Engineer: Which surface of the target does this nanobody cover? The target is a PilZ domain-containing protein from unclassified Candidatus Omnitrophota.

Target sequence: MWAGIDRRKFPRVNYKCLIYIKTKDSAKTISTDTENIGVGGICVILDEDLGLFRGVNVELSVGEGENSSIKCSGTVVWVVKKRPVRERTAMRYDTGIEFVDIAPEGKEIISEIVENQLKQTDL

Starting nanobody: QVQLVETGGGLVQPGGSLRLSCTASGFLENALSVTWYRQAPGKQRELVAVILIKINITNYTDSVRGRFTISRDNTKNMVYLQMNSLKPEDTAVYYCNVFGGGSWGQGTQVTVSS

Computed backbone of the complex, before any changes:
């Protein structure tokens, strides 16, 4: 356990949930799973570079059922190239998306997910 | 809890320089990134610069590239934005944010008078 940092300010967990990402100037929708999730943003690994600082719309399918969907705008705040998992496979891009205006209801849902996961992972 | 406080804003002439500070009450070494945003009156908040804390990689929006430098001082839990060659269009309230933090500070006003 680390002291001096309240994890509630920077809480992130490894959590797979379905996410839809759409850039604002494209009809293309990317569907993938998150690598981790936090109240202020998500990390994903993509097979394309979305573009640093580019605006996106995201939809997260979190929790149970179809009515546990969170929609918000986001900004790509990093794109880091990763080595391919296997030789000659496509490049992978570790991508951080920061939420711009996530609604309070969405923040609460994510906070509950993070709290529950932290209790489980620290055991 | 981590609290972020922006300081260092002020009034400056075109071509001048300012250094903004983002002070954290916790350890930044656990953060993935720190981002500077700015918001001009009547406009949406826009991203200015980002630093990836663990690997010390920086990036900038095109309008400030070559003029602004984001950096950190882990000994003081501080992230800086050095702003050189300031222009009137840089006038805005500047905010720092930690990735995943979920809240915004009060910001610091930068005014570049023509």

Analyst: It covers a face of beta strands bearing target Phe53, Val77, Trp78 and Glu98, and a neighbouring loop with Phe10 and Arg12. Numbering runs sequentially along each chain, without an antibody scheme. All structures and binding effects here are computed, not measured.

Engineer: In the first trial, will methionine in place of binder Ser33, leucine in place of Thr35 and glycine in place of Asn59 let it engage more strongly?

Analyst: No, less strongly in the prediction, so the start remains the parent, our best design so far. Ser33 and Thr35 skim target Val77, and Asn59 rests against target Leu52. The variant cannot be placed reliably, leaving the cause open.

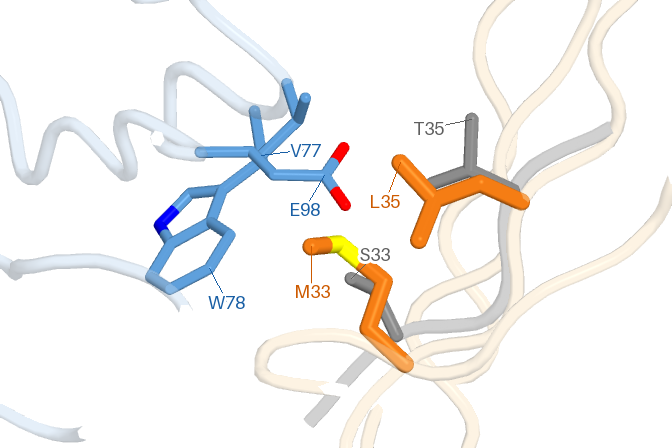
Methionine in place of Ser33 and leucine in place of Thr35, with old side chains gray, new ones orange, and target Val77, Trp78 and Glu98 blue. Each close-up shows one of several predicted models, with close polar atoms joined by dashes; the text counts only contacts that most of the models share.

Engineer: Is serine in place of Gly26, with histidine in place of Ser33, bad news for binding?

Analyst: Yes, it's predicted to be. Gly26 has no lasting contact, while Ser33 lies near target Val77 and Trp78. Histidine may crowd them, though its placement is uncertain.

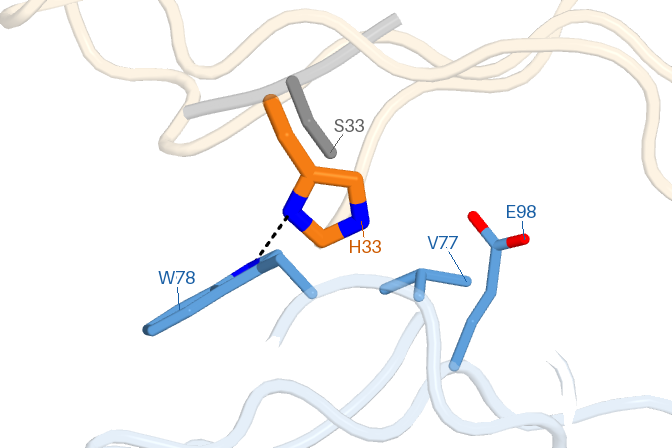
Histidine in place of Ser33, with target Val77, Trp78 and Glu98.

Engineer: With serine in place of Glu29 and alanine in place of Ser33, does binding go down?

Analyst: No, predicted binding rises sharply, and this becomes the parent. Ala33 settles against target Trp78, which serine only grazes, and binder Thr35 now meets target Val77 and hydrogen-bonds to Glu98. A methyl group plausibly suits the ring better than a hydroxyl. Position 29 makes no steady contact either way, but may share the credit.

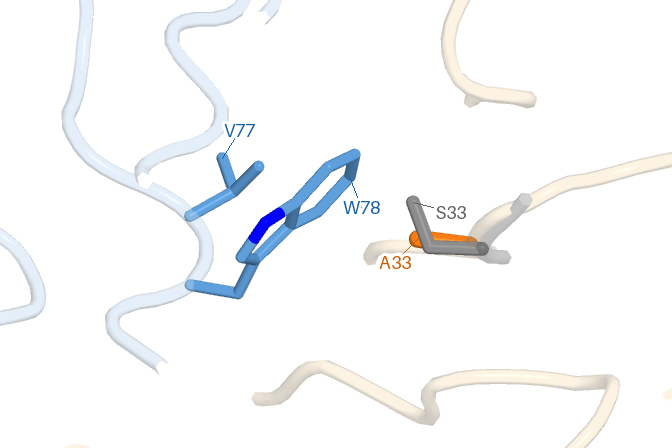
Alanine in place of Ser33, with target Val77 and Trp78.

Engineer: What would you expect from proline in place of Ala33 and isoleucine in place of binder Phe99?

Analyst: Probably much weaker binding, and no dependable pose emerges. The parent's Phe99, in CDR3, nestles among target Arg12, Gly41 to Cys43, Val77, Trp78 and Gly96 to Glu98. Isoleucine may fill that site poorly, and proline may distort CDR1.

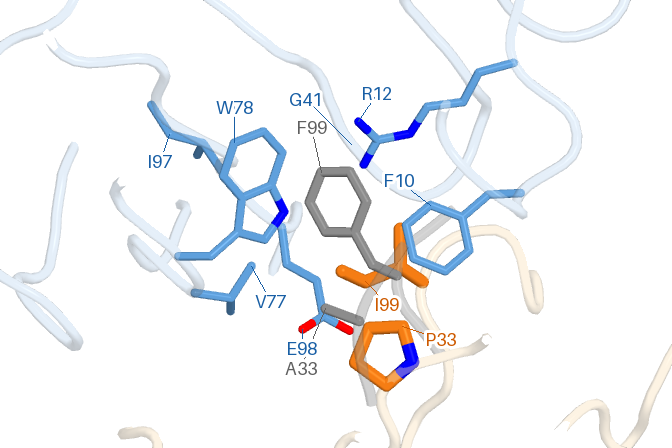
Isoleucine in place of Phe99 and proline in place of Ala33, with target Arg12, Val77, Trp78 and Glu98.

Engineer: Will isoleucine in place of Thr35, glutamine in place of Val50 and phenylalanine in place of binder Leu52 strengthen engagement?

Analyst: No, it's modelled as far weaker, with no trustworthy placement. Isoleucine cannot keep threonine's hydrogen bond to target Glu98. The other changes might disturb the nonpolar contacts of Val50 with target Phe53 and Leu52 with target Trp78.

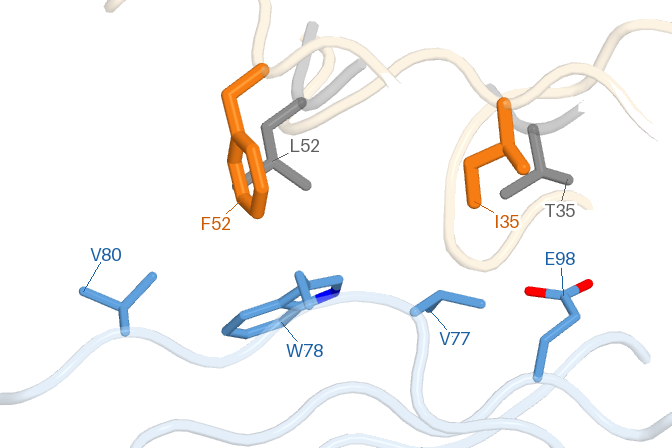
Phenylalanine in place of Leu52 and isoleucine in place of Thr35, with target Val77, Trp78, Val80 and Glu98.

Engineer: Are glutamate in place of Ser29, serine in place of Ala33 and isoleucine in place of binder Leu52 bad news?

Analyst: Yes, very bad for predicted binding, and the pose is unresolved. Ala33 and Leu52 both touch target Trp78 in the parent. Undoing the earlier gain could explain the drop, so isoleucine cannot be judged separately.

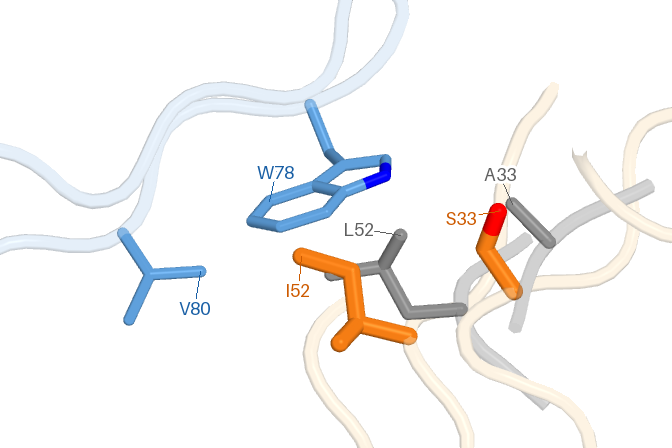
Isoleucine in place of Leu52 and serine in place of Ala33, with target Trp78 and Val80.

Engineer: Does binding fall with valine in place of binder Leu52, phenylalanine in place of Lys54 and asparagine in place of Gly101?

Analyst: No, it's predicted to rise, and all three carry forward. Val52 keeps the contact with target Trp78, and Phe54 adds one that lysine lacks, so aromatic packing is a plausible contributor. Asn101, like glycine, only brushes target Val39 and Gly40.

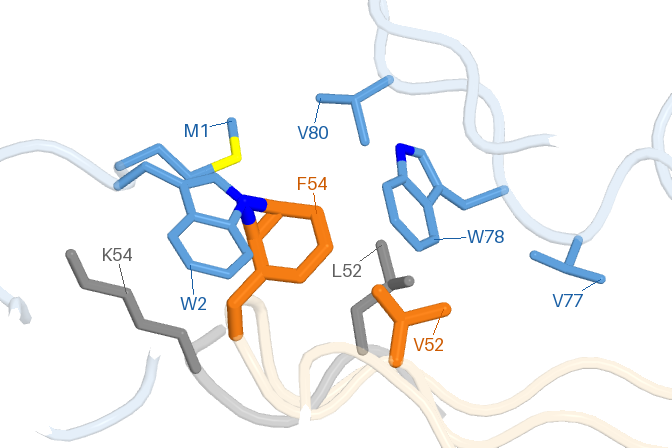
Valine in place of Leu52 and phenylalanine in place of Lys54, with target Trp2, Val77, Trp78 and Val80.

Engineer: What should tyrosine in place of both binder Phe99 and Gly100 do to binding?

Analyst: Probably weaken it, and the modelled pose shifts. Tyr99 touches target Thr75, Val77 and Glu98 but leaves much of phenylalanine's site. Tyr100 reaches target Val39 and Lys107, among others, while glycine's backbone hydrogen bond to target Gly40 disappears. The new contacts apparently don't compensate.

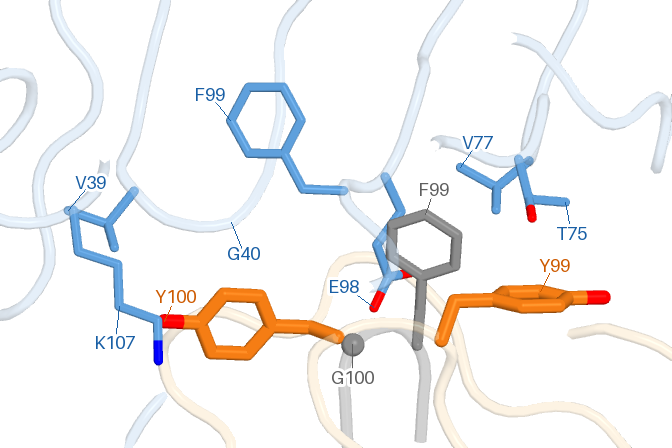
Tyrosine in place of Phe99 and Gly100, the old binder laid onto the new pose, with target Gly40, Thr75, Glu98 and Lys107.

Engineer: Will glutamate in place of both Ile57 and Gly100 make the binder hold more strongly?

Analyst: Yes, more strongly by prediction, making this the parent. Glu100 trades the backbone bond to target Gly40 for packing against Phe10 and Arg12, whose positive charge may suit it. Position 57 has no steady contact before or after, though its effect isn't isolated.

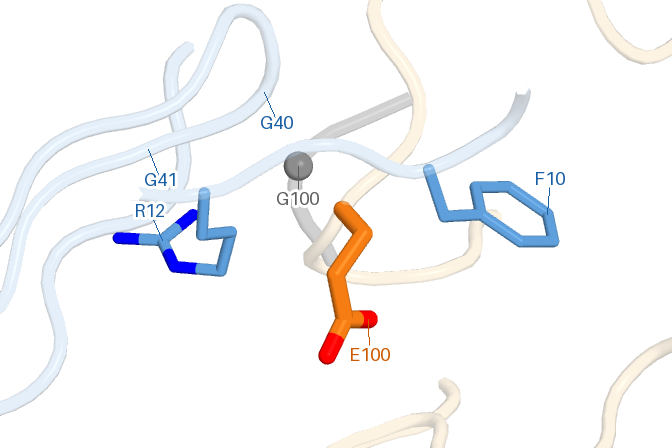
Glutamate in place of Gly100, with target Phe10, Arg12, Gly40 and Gly41.

Engineer: Is leucine in place of Ser29, with histidine in place of Asn97, bad news?

Analyst: Yes, computed binding weakens. Position 29 stays unengaged and His97 still hydrogen-bonds to target Glu98, but binder Thr35, Leu47 and Val98 lose their packing against target Val77, Thr75 and Phe10, respectively. The bulkier histidine may nudge the surfaces apart.

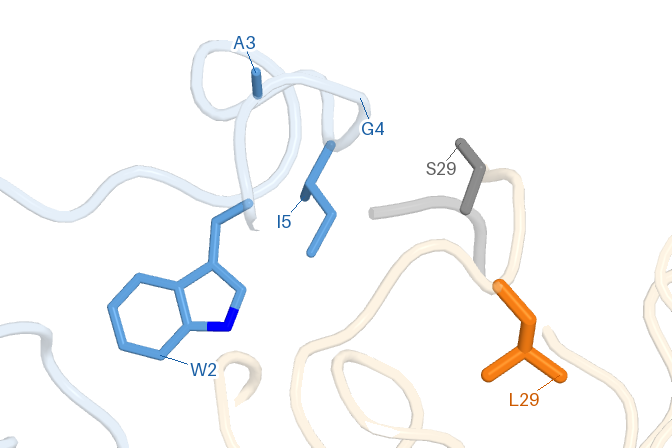
Leucine in place of Ser29, with target Trp2 through Ile5.

Engineer: Does binding drop with proline in place of both Ser29 and Ser103?

Analyst: Yes, steeply in the prediction, with no reliable pose. Contacts don't explain it: Ser29 has no steady partner and Ser103 merely grazes target Lys107. Proline may strain the backbone.

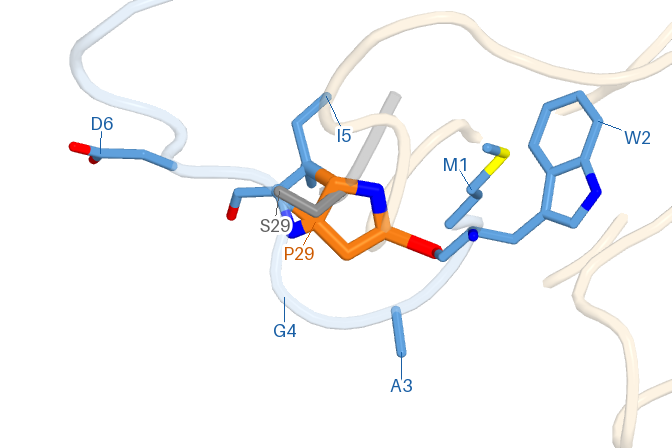
Proline in place of Ser29, with target Met1 through Asp6.

Engineer: What do you expect from phenylalanine in place of Ser29, glutamine in place of binder Phe99 and leucine in place of Asn101?

Analyst: I expect weaker binding. Phe29 finds no steady partner, Leu101 gains target Phe10, and binder Glu100 swaps packing for a salt bridge with target Arg12. Gln99 hydrogen-bonds to that arginine and the target backbone, but loses the ring's packing against target Cys43, Val77 and others. Polar bonds may be poor substitutes here.

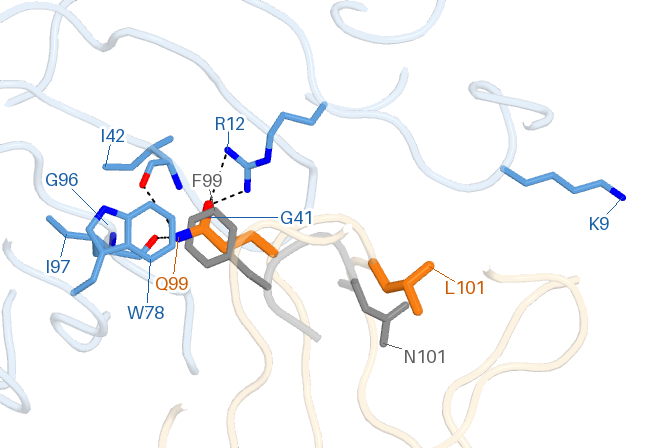
Glutamine in place of Phe99 and leucine in place of Asn101, with target Arg12, Ile42, Trp78 and Ile97.

Engineer: Will histidine in place of Leu28, aspartate in place of Asn30 and glycine in place of binder Phe99 tighten binding?

Analyst: No, it's predicted to be far weaker, with no settled placement. In the parent, Leu28 skims target Trp2 and Asn30 leans on target Ile5. Removing the Phe99 ring is the likeliest cause, though not isolated.

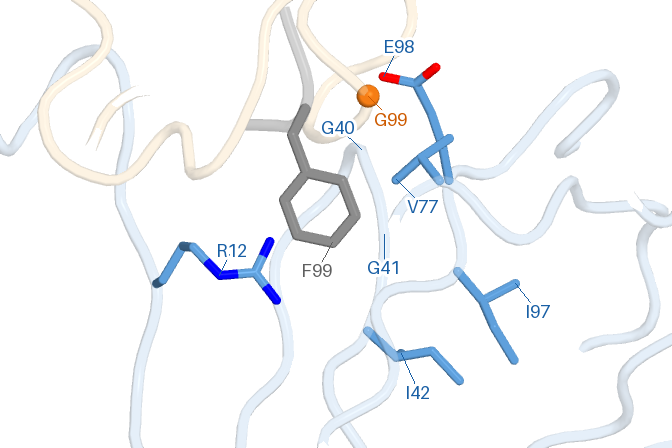
Glycine in place of Phe99, the variant laid onto the parent's pose, with target Arg12, Gly41, Val77 and Glu98.

Engineer: Are phenylalanine in place of binder Ile53 and serine in place of Asn101 bad news?

Analyst: Neither good nor bad, as modelled, so the parent stays. Neither residue at 53 holds a contact, and Ser101 grazes target Phe10 and Val39, remaining as peripheral as asparagine.

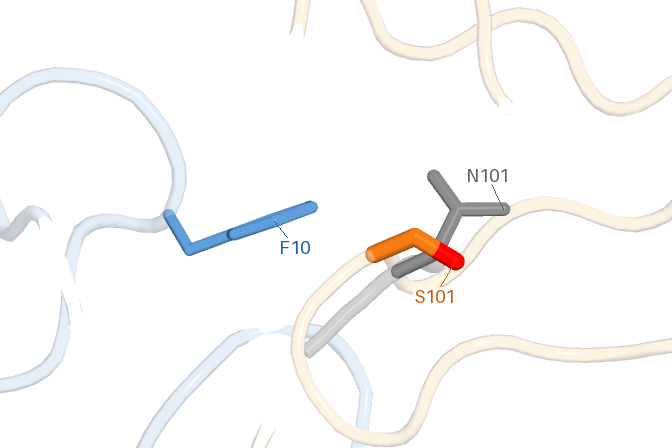
Serine in place of Asn101, with target Phe10.

Engineer: Does binding go down with alanine in place of Ser29 and aspartate in place of Ser103?

Analyst: No, predicted binding stays about level, and neither is kept. Position 29 remains unengaged. Asp103 turns a glancing contact with target Lys107 into a salt bridge, but binder Val98 loses target Phe10, perhaps offsetting it.

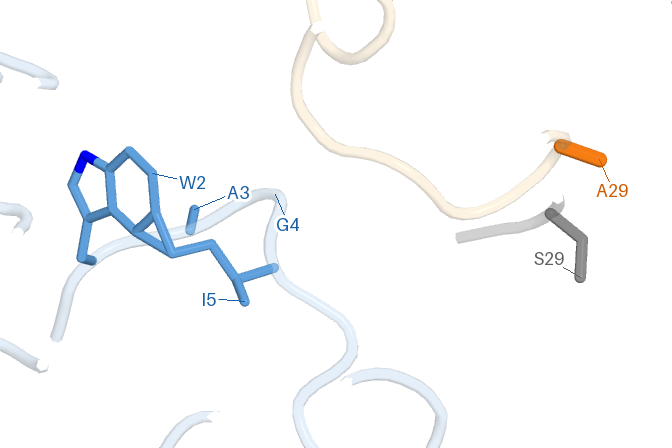
Alanine in place of Ser29, with target Trp2 through Ile5.

Engineer: What would threonine in place of Asn97 and arginine in place of Ser103 do to binding, if anything?

Analyst: Probably weaken it, the predictions say. Thr97 keeps a hydrogen bond to target Glu98 but loses asparagine's packing there. Arg103 leaves target Lys107, possibly through charge repulsion. Binder Thr35 also loses target Val77 and Glu98, and binder Val98 loses target Phe10, although binder Glu100 gains target Ile5.

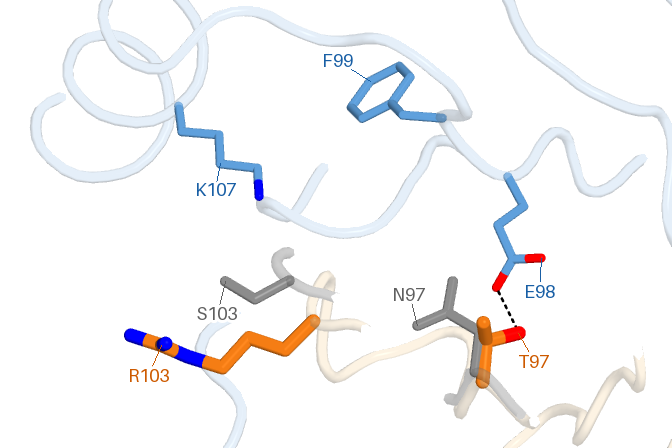
Threonine in place of Asn97 and arginine in place of Ser103, with target Glu98, Phe99 and Lys107.

Engineer: Which design comes out best overall?

Analyst: The one carrying Ser29, Ala33, Val52, Phe54, Glu57, Glu100 and Asn101. Its predicted binding is far better than the start's, with moderate confidence in the interface.

Final sequence: QVQLVETGGGLVQPGGSLRLSCTASGFLSNALAVTWYRQAPGKQRELVAVIVIFINETNYTDSVRGRFTISRDNTKNMVYLQMNSLKPEDTAVYYCNVFENGSWGQGTQVTVSS

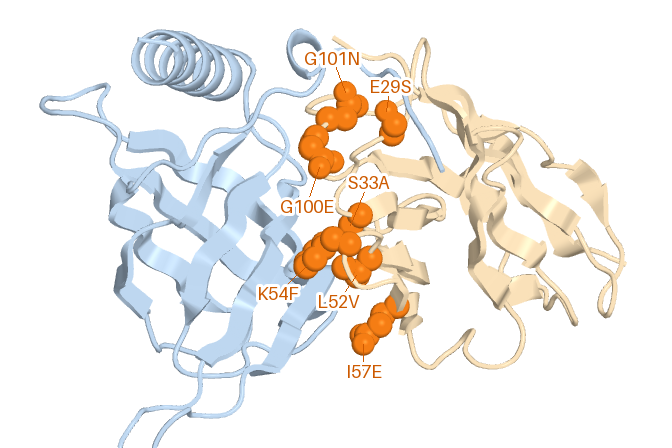
The whole final complex, target pale blue and binder pale orange, with side chains that differ from the start as orange spheres.

Engineer: So what does this target want from a binder?

Analyst: The predictions favor phenylalanine at binder position 99, between target Arg12 and the strands. Around target Trp78 they favor small Ala33, aliphatic Val52 and aromatic Phe54. Binder Thr35, Tyr37 and Asn97 supply hydrogen bonds to target Glu98, nonpolar Leu47 and Val50 cover target Phe53, and binder Glu100 lies against target Phe10 and Arg12.

Because the changes come in groups, individual preferences are inferences. The predictions argue against replacing binder Phe99, adding bulk at 33, losing the hydroxyl at 35, exchanging Asn97 or introducing prolines at the sites tried. Extra hydrogen bonds or salt bridges show no benefit in variants that give up the surrounding packing.